Minibinder mutations against an MPN domain-containing protein

The target is an MPN domain-containing protein from Eubacteriales.

Target sequence, possibly a single domain of the protein: MKDIERFMVAFLDNGNNVIETRTMSEGSVGQAVVYPREVLKYAIACDCRAIILAHNHPGGSTNFSPEDRALTQRFVDIFHPLEIKVLDHIVVGGTRYSSMAENGEIPHQCNSKANYEVIALGEAAVEENQDSFQYTHSF

Starting binder: SEELRGAFFRALARSPEFREVASEELIEQIERAGSAREVHEALERGTEEEREVFARLLLAAFSR

A model of the two together, with the target as the first chain:
Amino acid sequence: MKDIERFMVAFLDNGNNVIETRTMSEGSVGQAVVYPREVLKYAIACDCRAIILAHNHPGGSTNFSPEDRALTQRFVDIFHPLEIKVLDHIVVGGTRYSSMAENGEIPHQCNSKANYEVIALGEAAVEENQDSFQYTHSF
Amino acid sequence: SEELRGAFFRALARSPEFREVASEELIEQIERAGSAREVHEALERGTEEEREVFARLLLAAFSR
């Protein structure tokens, strides 16, 4: 359990308040997957104006993988037409963190068609098309 | 926006746990910060312990 990779989202209003945070996915390193429709569902339900994405690396790395960057791009593309801003993507690795926004790496909207396919968090994780509301990957 | 990001990071620094380790100078710098970048820059000038506690609080803000 302590070696668990989590993907989390903070949903914010436009008055500098966090409306809520949710863990959207958790699993062993390389096994966690993200369901974009679930993130969208909660964003709509709480009527947020912005989100901050976060995940942790139990191994301590604060680098963003190509998958992390692709995930960020997908959420920008999903939320841009809804006028919901993706403010940041943060990775926490041990006692340090990195902010994609501080590195100037939050992408601009680039695809007018939203992609809701399951997203793997880790390297080489198999994408699974499952009709499940659980965020936990198979153990 | 930078203002919303800044407010998010500033709120973490108000935690009693952070205030236990942070110098008064660092706390003042963060309270005056107008952006997330200014908060980040202040933390980089601080001690390793201050940065470690802040990173732990950042993860805790998202975790349940």
């Amino acid at each position: 359990m302590k070696d668990i990779e989590r993907f989390m989202v903070a949903f914010l209003d436009n008055g500098n308040n966090v409306i809520e945070t949710r863990t959207m996915s958790e699993g062993s390193v390389g096994q966690a997957v993200v369901y974009p429709r679930e993130v969208l569902k909660y964003a709509i339900a709480c009527d947020c104006r912005a989100i901050i994405l976060a995940h942790n690396h139990p191994g301590g790395s604060t680098n963003f993988s190509p998958e992390d960057r692709a995930l960020t791009q997908r959420f920008v593309d999903i939320f841009h037409p809804l006028e919901i801003k993706v403010l940041d993507h943060i990775v926490v690795g041990g006692t340090r963190y990195s902010s994609m926004a501080e590195n100037g790496e939050i992408p601009h909207q680039c695809n007018s068609k939203a992609n809701y396919e399951v997203i793997a968090l880790g390297e080489a994780a198999v994408e699974e098309n499952q009709d499940s509301f659980q965020y936990t990957h198979s153990f | 926006s930078e203002e919303l990001r800044g407010a998010f990071f500033r709120a973490l620094a108000r935690s009693p746990e952070f205030r236990e380790v942070a110098s008064e100078e660092l706390i003042e710098q963060i309270e005056r910060a107008g952006s997330a970048r200014e908060v980040h820059e202040a933390l980089e000038r601080g001690t390793e312990e201050e940065r470690e506690v802040f990173a732990r609080l950042l993860l805790a803000a998202f975790s349940r």

All structures and all shifts in binding described here come from computation, and none has been checked by experiment.

1. Q: What happens when the starting binder, the first parent sequence, takes the mutations S1M and E48P? A: The candidate ranks worse and is set aside. At the binder's N-terminus, M1 rests against target K85 and L87, which serine only grazes, and binder H40 gains contact with target E102. Position 48 has no lasting target contact either way. Proline there may disturb helix 5, but the two effects cannot be separated.

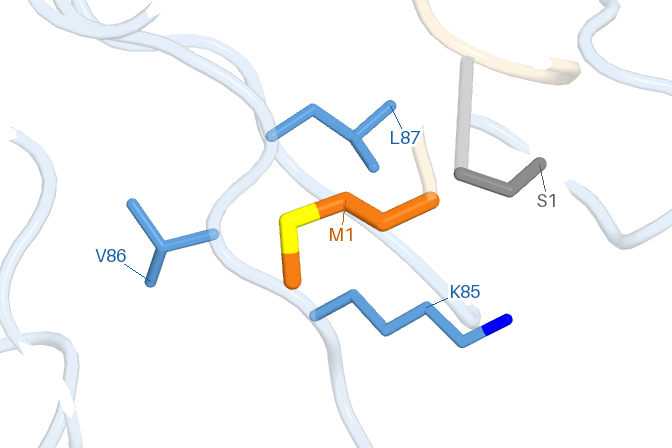
S1M beside target K85, V86 and L87, with the old side chain gray, the new one orange and target residues blue. Each close-up shows one of several predicted models, with close polar atoms joined by dashes; the discussion ignores those that don't recur across predictions.

2. Q: How does the binder fare with E44Q and L59I? A: It is a poorer predicted binder than the parent sequence. In helix 5, L59 lies against target M8 and V92, whereas isoleucine keeps only V92. Position 44, in helix 4, makes no steady contact. Losing M8 may outweigh a new backbone hydrogen bond from binder A61 to target T21, although E44Q could also contribute.

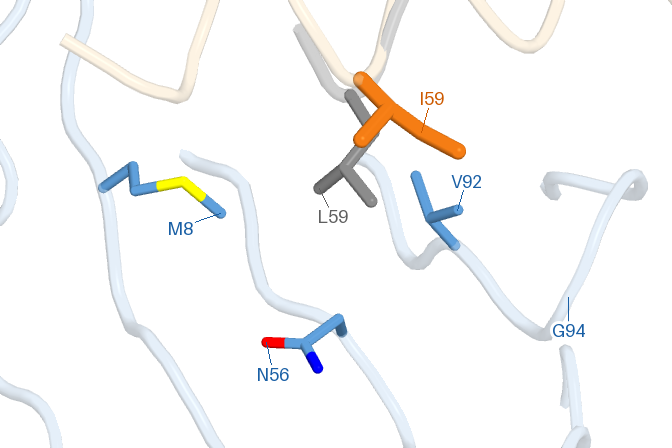
L59I with target M8, N56, V92 and G94.

3. Q: What does H40R do in helix 4? A: This candidate ranks worse. Arginine still lies against target Y97 but loses histidine's hydrogen bond to it. It forms a salt bridge with target E102, while binder R5 loses its own bridge to that residue. The new charge pair thus seems merely to replace an existing one, at the cost of a hydrogen bond.

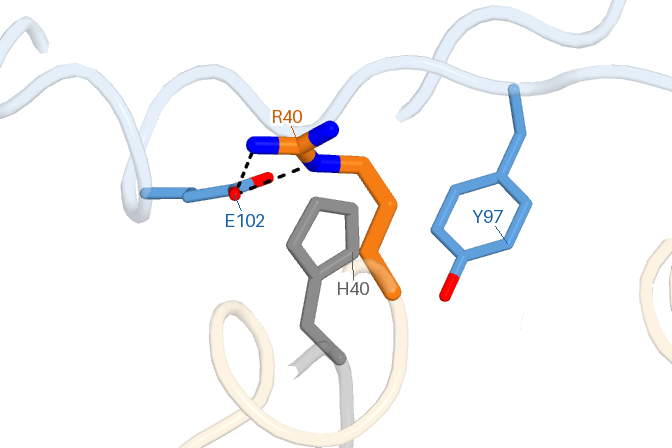
H40R with target Y97 and E102.

4. Q: How does lysine at the same position, H40K, compare with the parent sequence? A: It ranks far worse. The binder cannot be placed reliably on the target, so lysine's contacts are unknown. Together with H40R, this suggests that a compact, hydrogen-bonding ring suits target Y97 better than a long, flexible, positive side chain.

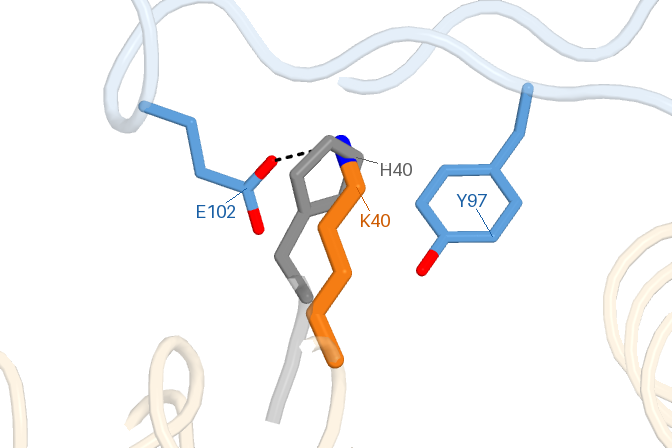
H40K with target Y97 and E102.

5. Q: What follows from L59A in helix 5? A: The result is a far poorer predicted binder, with no dependable bound structure. Alanine's methyl group is probably too short to cover target M8 and V92 as leucine does, leaving a hydrophobic patch unfilled.

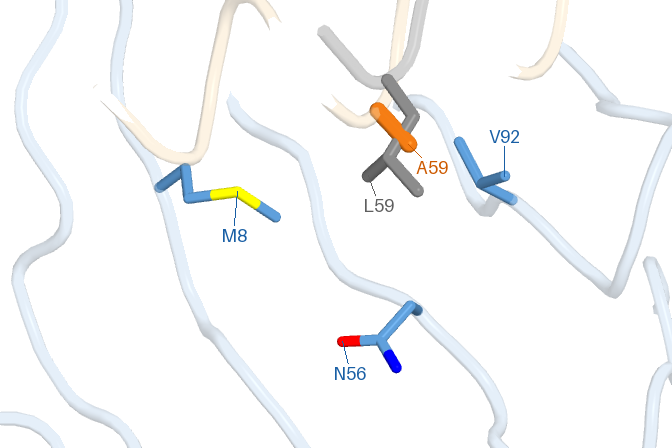
L59A with target M8, N56 and V92.

6. Q: What follows from L59Y? A: The candidate ranks better and becomes the parent sequence. Tyrosine keeps leucine's contacts with target M8 and V92, reaches target N56 and hydrogen-bonds to target R6. Its ring plausibly covers the hydrophobic patch while its hydroxyl serves the polar rim. Elsewhere, binder H40 gains contact with target E102, and binder A55 loses contact with target T95.

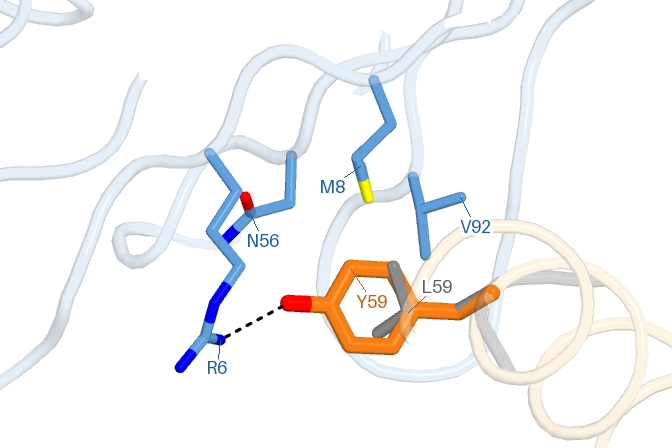
L59Y with target R6, M8, N56 and V92.

7. Q: With Y59 carried forward, what is the effect of F9A plus H40R? A: The pair ranks far worse, and its placement is uncertain. In the parent sequence, F9 in helix 1 sits against target I90, and H40 engages target Y97 and E102. H40R has already ranked worse alone, and removing the phenyl ring may add a cavity to that cost.

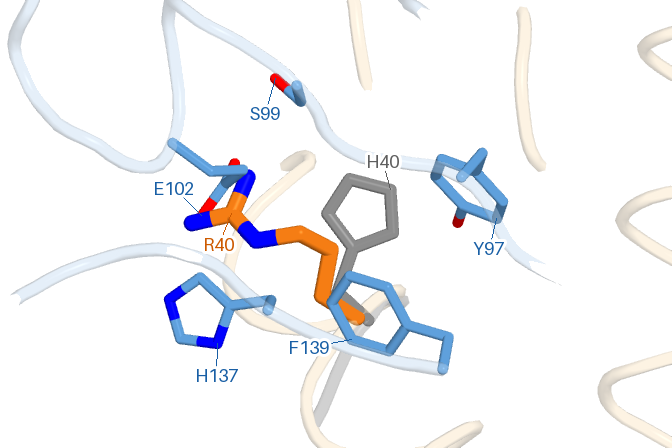
H40R overlaid on the parent sequence's pose, with target Y97, S99, E102, H137 and F139.

8. Q: How do E52K and Y59N perform together? A: They give a far poorer predicted binder that has no trustworthy pose. Asparagine is polar but probably cannot replace the ring's packing against target M8 and V92. E52K also reverses a charge in helix 5 where the binder meets target T95, so neither mutation can be blamed alone.

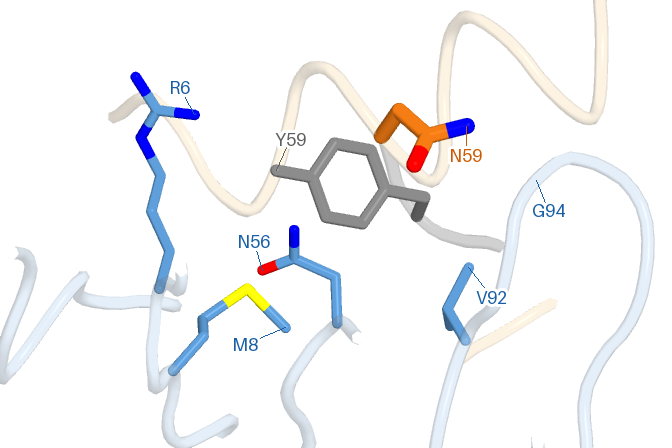
Y59N with target R6, M8, N56, V92 and G94.

9. Q: What comes of combining F9L with R37K? A: The candidate ranks far worse, and no reliable complex emerges. Leucine is hydrophobic but may cover target I90 less fully than phenylalanine. Lysine keeps the charge of R37, which links helix 4 to target E102 through a backbone hydrogen bond, but has different reach and geometry. Either change could matter.

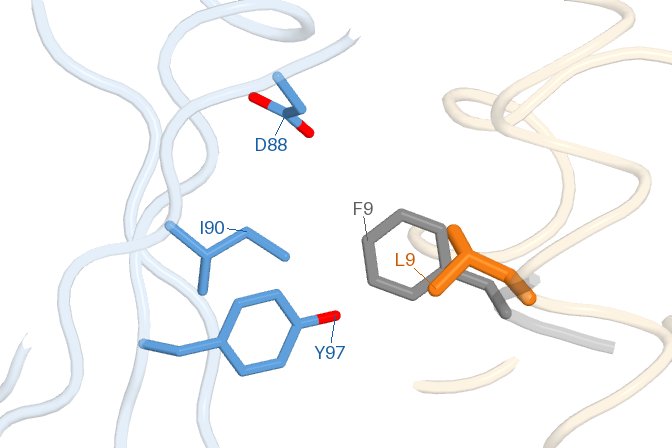
F9L with target D88, I90 and Y97.

10. Q: Where do A7I and S63K leave the binder? A: It ranks far worse, with its position on the target unresolved. In the parent sequence, A7 in helix 1 touches target N16, and S63 at the end of helix 5 only brushes target M8. Isoleucine might crowd the first site, or lysine might be repelled by nearby target R6, but no contacts confirm either idea.

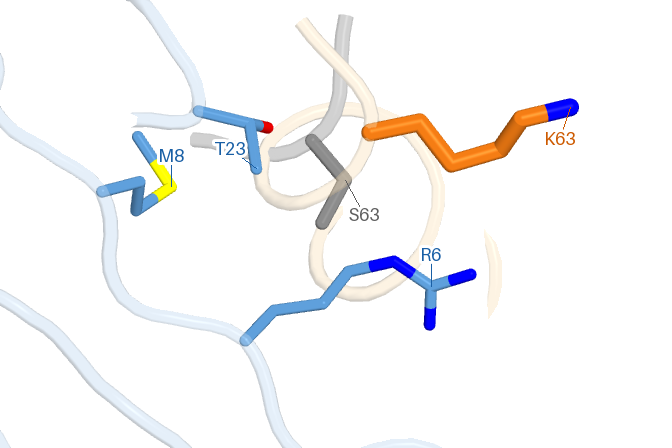
S63K with target R6, M8 and T23.

11. Q: What about A7H with E52Y? A: This is a far poorer predicted binder, lacking a credible bound arrangement. Both mutations put rings beside small polar target residues, N16 for binder position 7 and T95 for position 52. The added bulk may fit badly at either site.

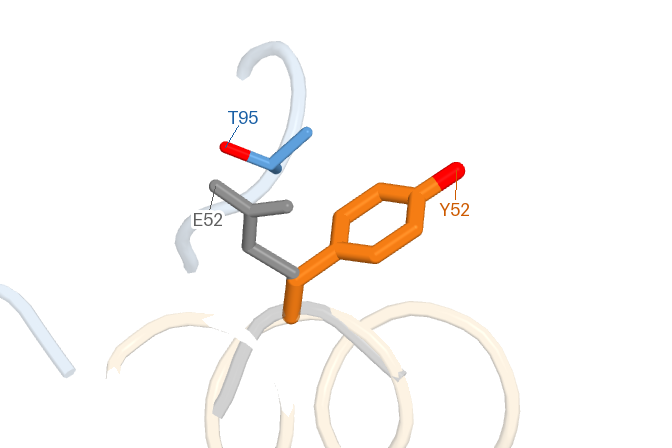
E52Y overlaid on the parent sequence's pose, with target T95.

12. Q: How does the binder respond to R37N and E52N? A: It ranks far worse and cannot be positioned with confidence. Each mutation shortens a side chain and removes a charge. That may disrupt the link from binder R37 to target E102 or from binder E52 to target T95, and asparagine also tends to destabilize helices.

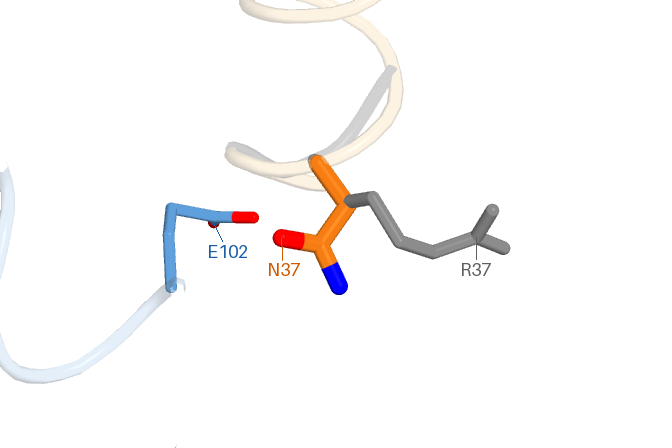
R37N overlaid on the parent sequence's pose, with target E102.

13. Q: What does R5Y do in helix 1? A: It yields a far poorer predicted binder with no settled pose. Binder R5 forms salt bridges with target D88 and E102, hydrogen-bonds to target S99, and lies along target L87 and A101. Tyrosine has no positive charge to offer the two carboxylates, which probably undoes this network.

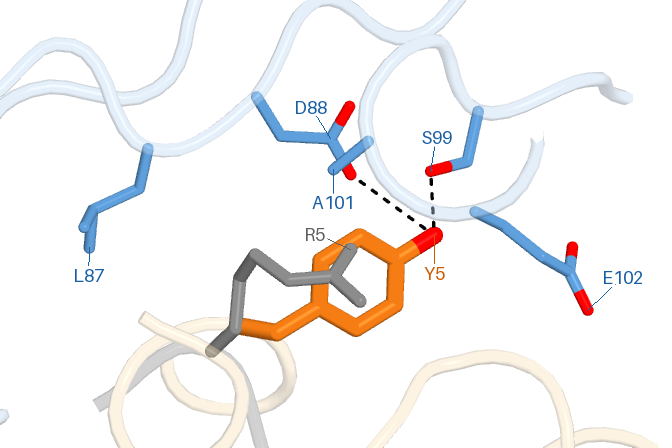
R5Y with target L87, D88, S99, A101 and E102.

14. Q: What is the effect of R51S in helix 5? A: The candidate ranks far worse, and its bound structure is uncertain. Binder R51 makes only a glancing contact with target T95, so the contacts do not explain the result. Serine may weaken the helix itself.

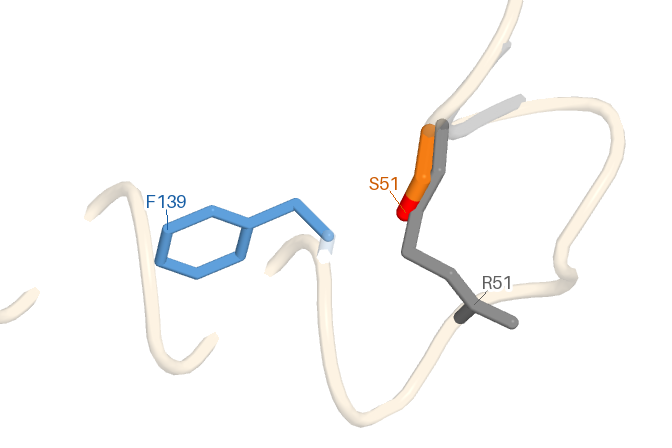
R51S overlaid on the parent sequence's pose, with target F139.

15. Q: How do L4E and R37K fare together? A: They rank worse than the parent sequence. In helix 1, E4 keeps leucine's contact with target N16, adds target L87 and forms a salt bridge with target K85. Binder K37 hardly reaches target E102, and the backbone hydrogen bond is gone. That loss, or the cost of placing a charge against L87, may outweigh the new bridge.

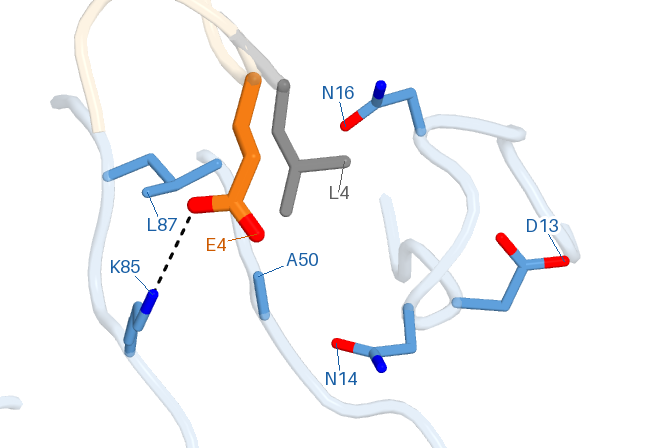
L4E with target D13, N14, N16, A50, K85 and L87.

16. Q: How do L4I and A7E fare together? A: The candidate is a better predicted binder, and both mutations are kept. Where L4 contacts only target N16, I4 nestles among target L12, N14, N16 and L87. Binder E7 touches N16, as alanine does. The broader packing of isoleucine is a plausible source of the gain, but neither mutation is tested alone.

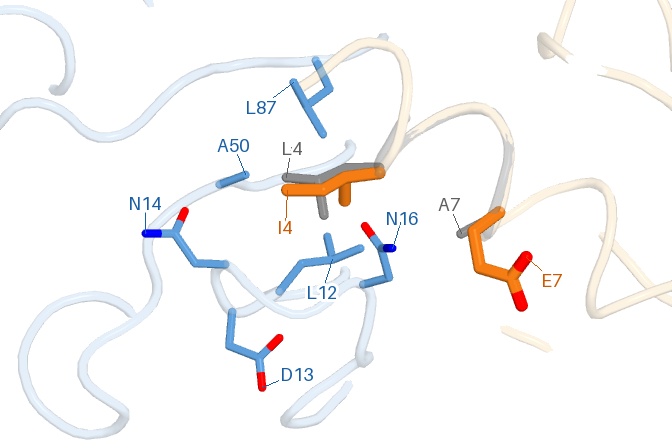
L4I and A7E with target L12, D13, N14, N16, A50 and L87.

The best design overall carries L4I, A7E and L59Y. It ranks far better than the starting binder, and its interface is predicted with confidence.

Final binder: SEEIRGEFFRALARSPEFREVASEELIEQIERAGSAREVHEALERGTEEEREVFARLLYAAFSR

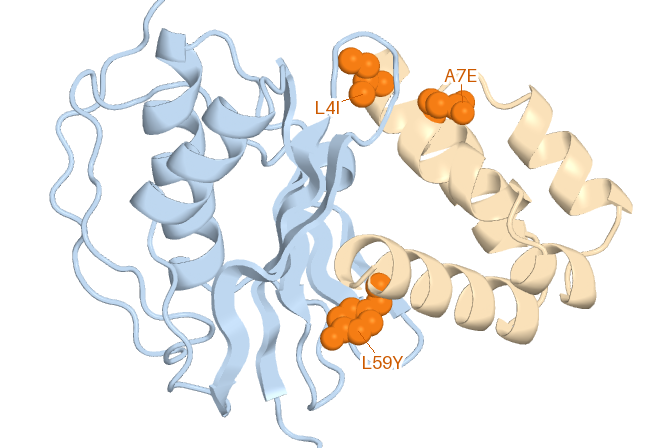
The whole final complex, with the target pale blue, the binder pale orange and the side chains that differ from the start as orange spheres.

Against this target, the predictions favor a hydrophobic face, built from binder helices 1 and 5, laid across the target's strands. Binder F8 covers target V18 and I52, binder F9 and L58 meet target I90, and binder F54 and L58 meet target Y97. Binder F62 spans target M8, V9, A10, I52, A54 and I90. Of these binder residues only F9 is mutated, so the case for the others rests on modelled contacts.

Around that face, the predictions favor arginine at binder position 5 for target D88 and E102, histidine at 40 for target Y97, and tyrosine at 59 to cover target M8 and V92 while hydrogen-bonding to target R6. Isoleucine at 4 and glutamate at 7 are favored as a pair beside the target loop that holds N16.

They disfavor a small side chain at binder position 59, a long positive one at 40, tyrosine at 5 and serine at 51. Binder F9, R37 and E52 are safest left alone, although that evidence comes only from paired mutations. A new salt bridge is not enough reason to keep a mutation, since both candidates that gain one also lose a hydrogen bond and rank worse.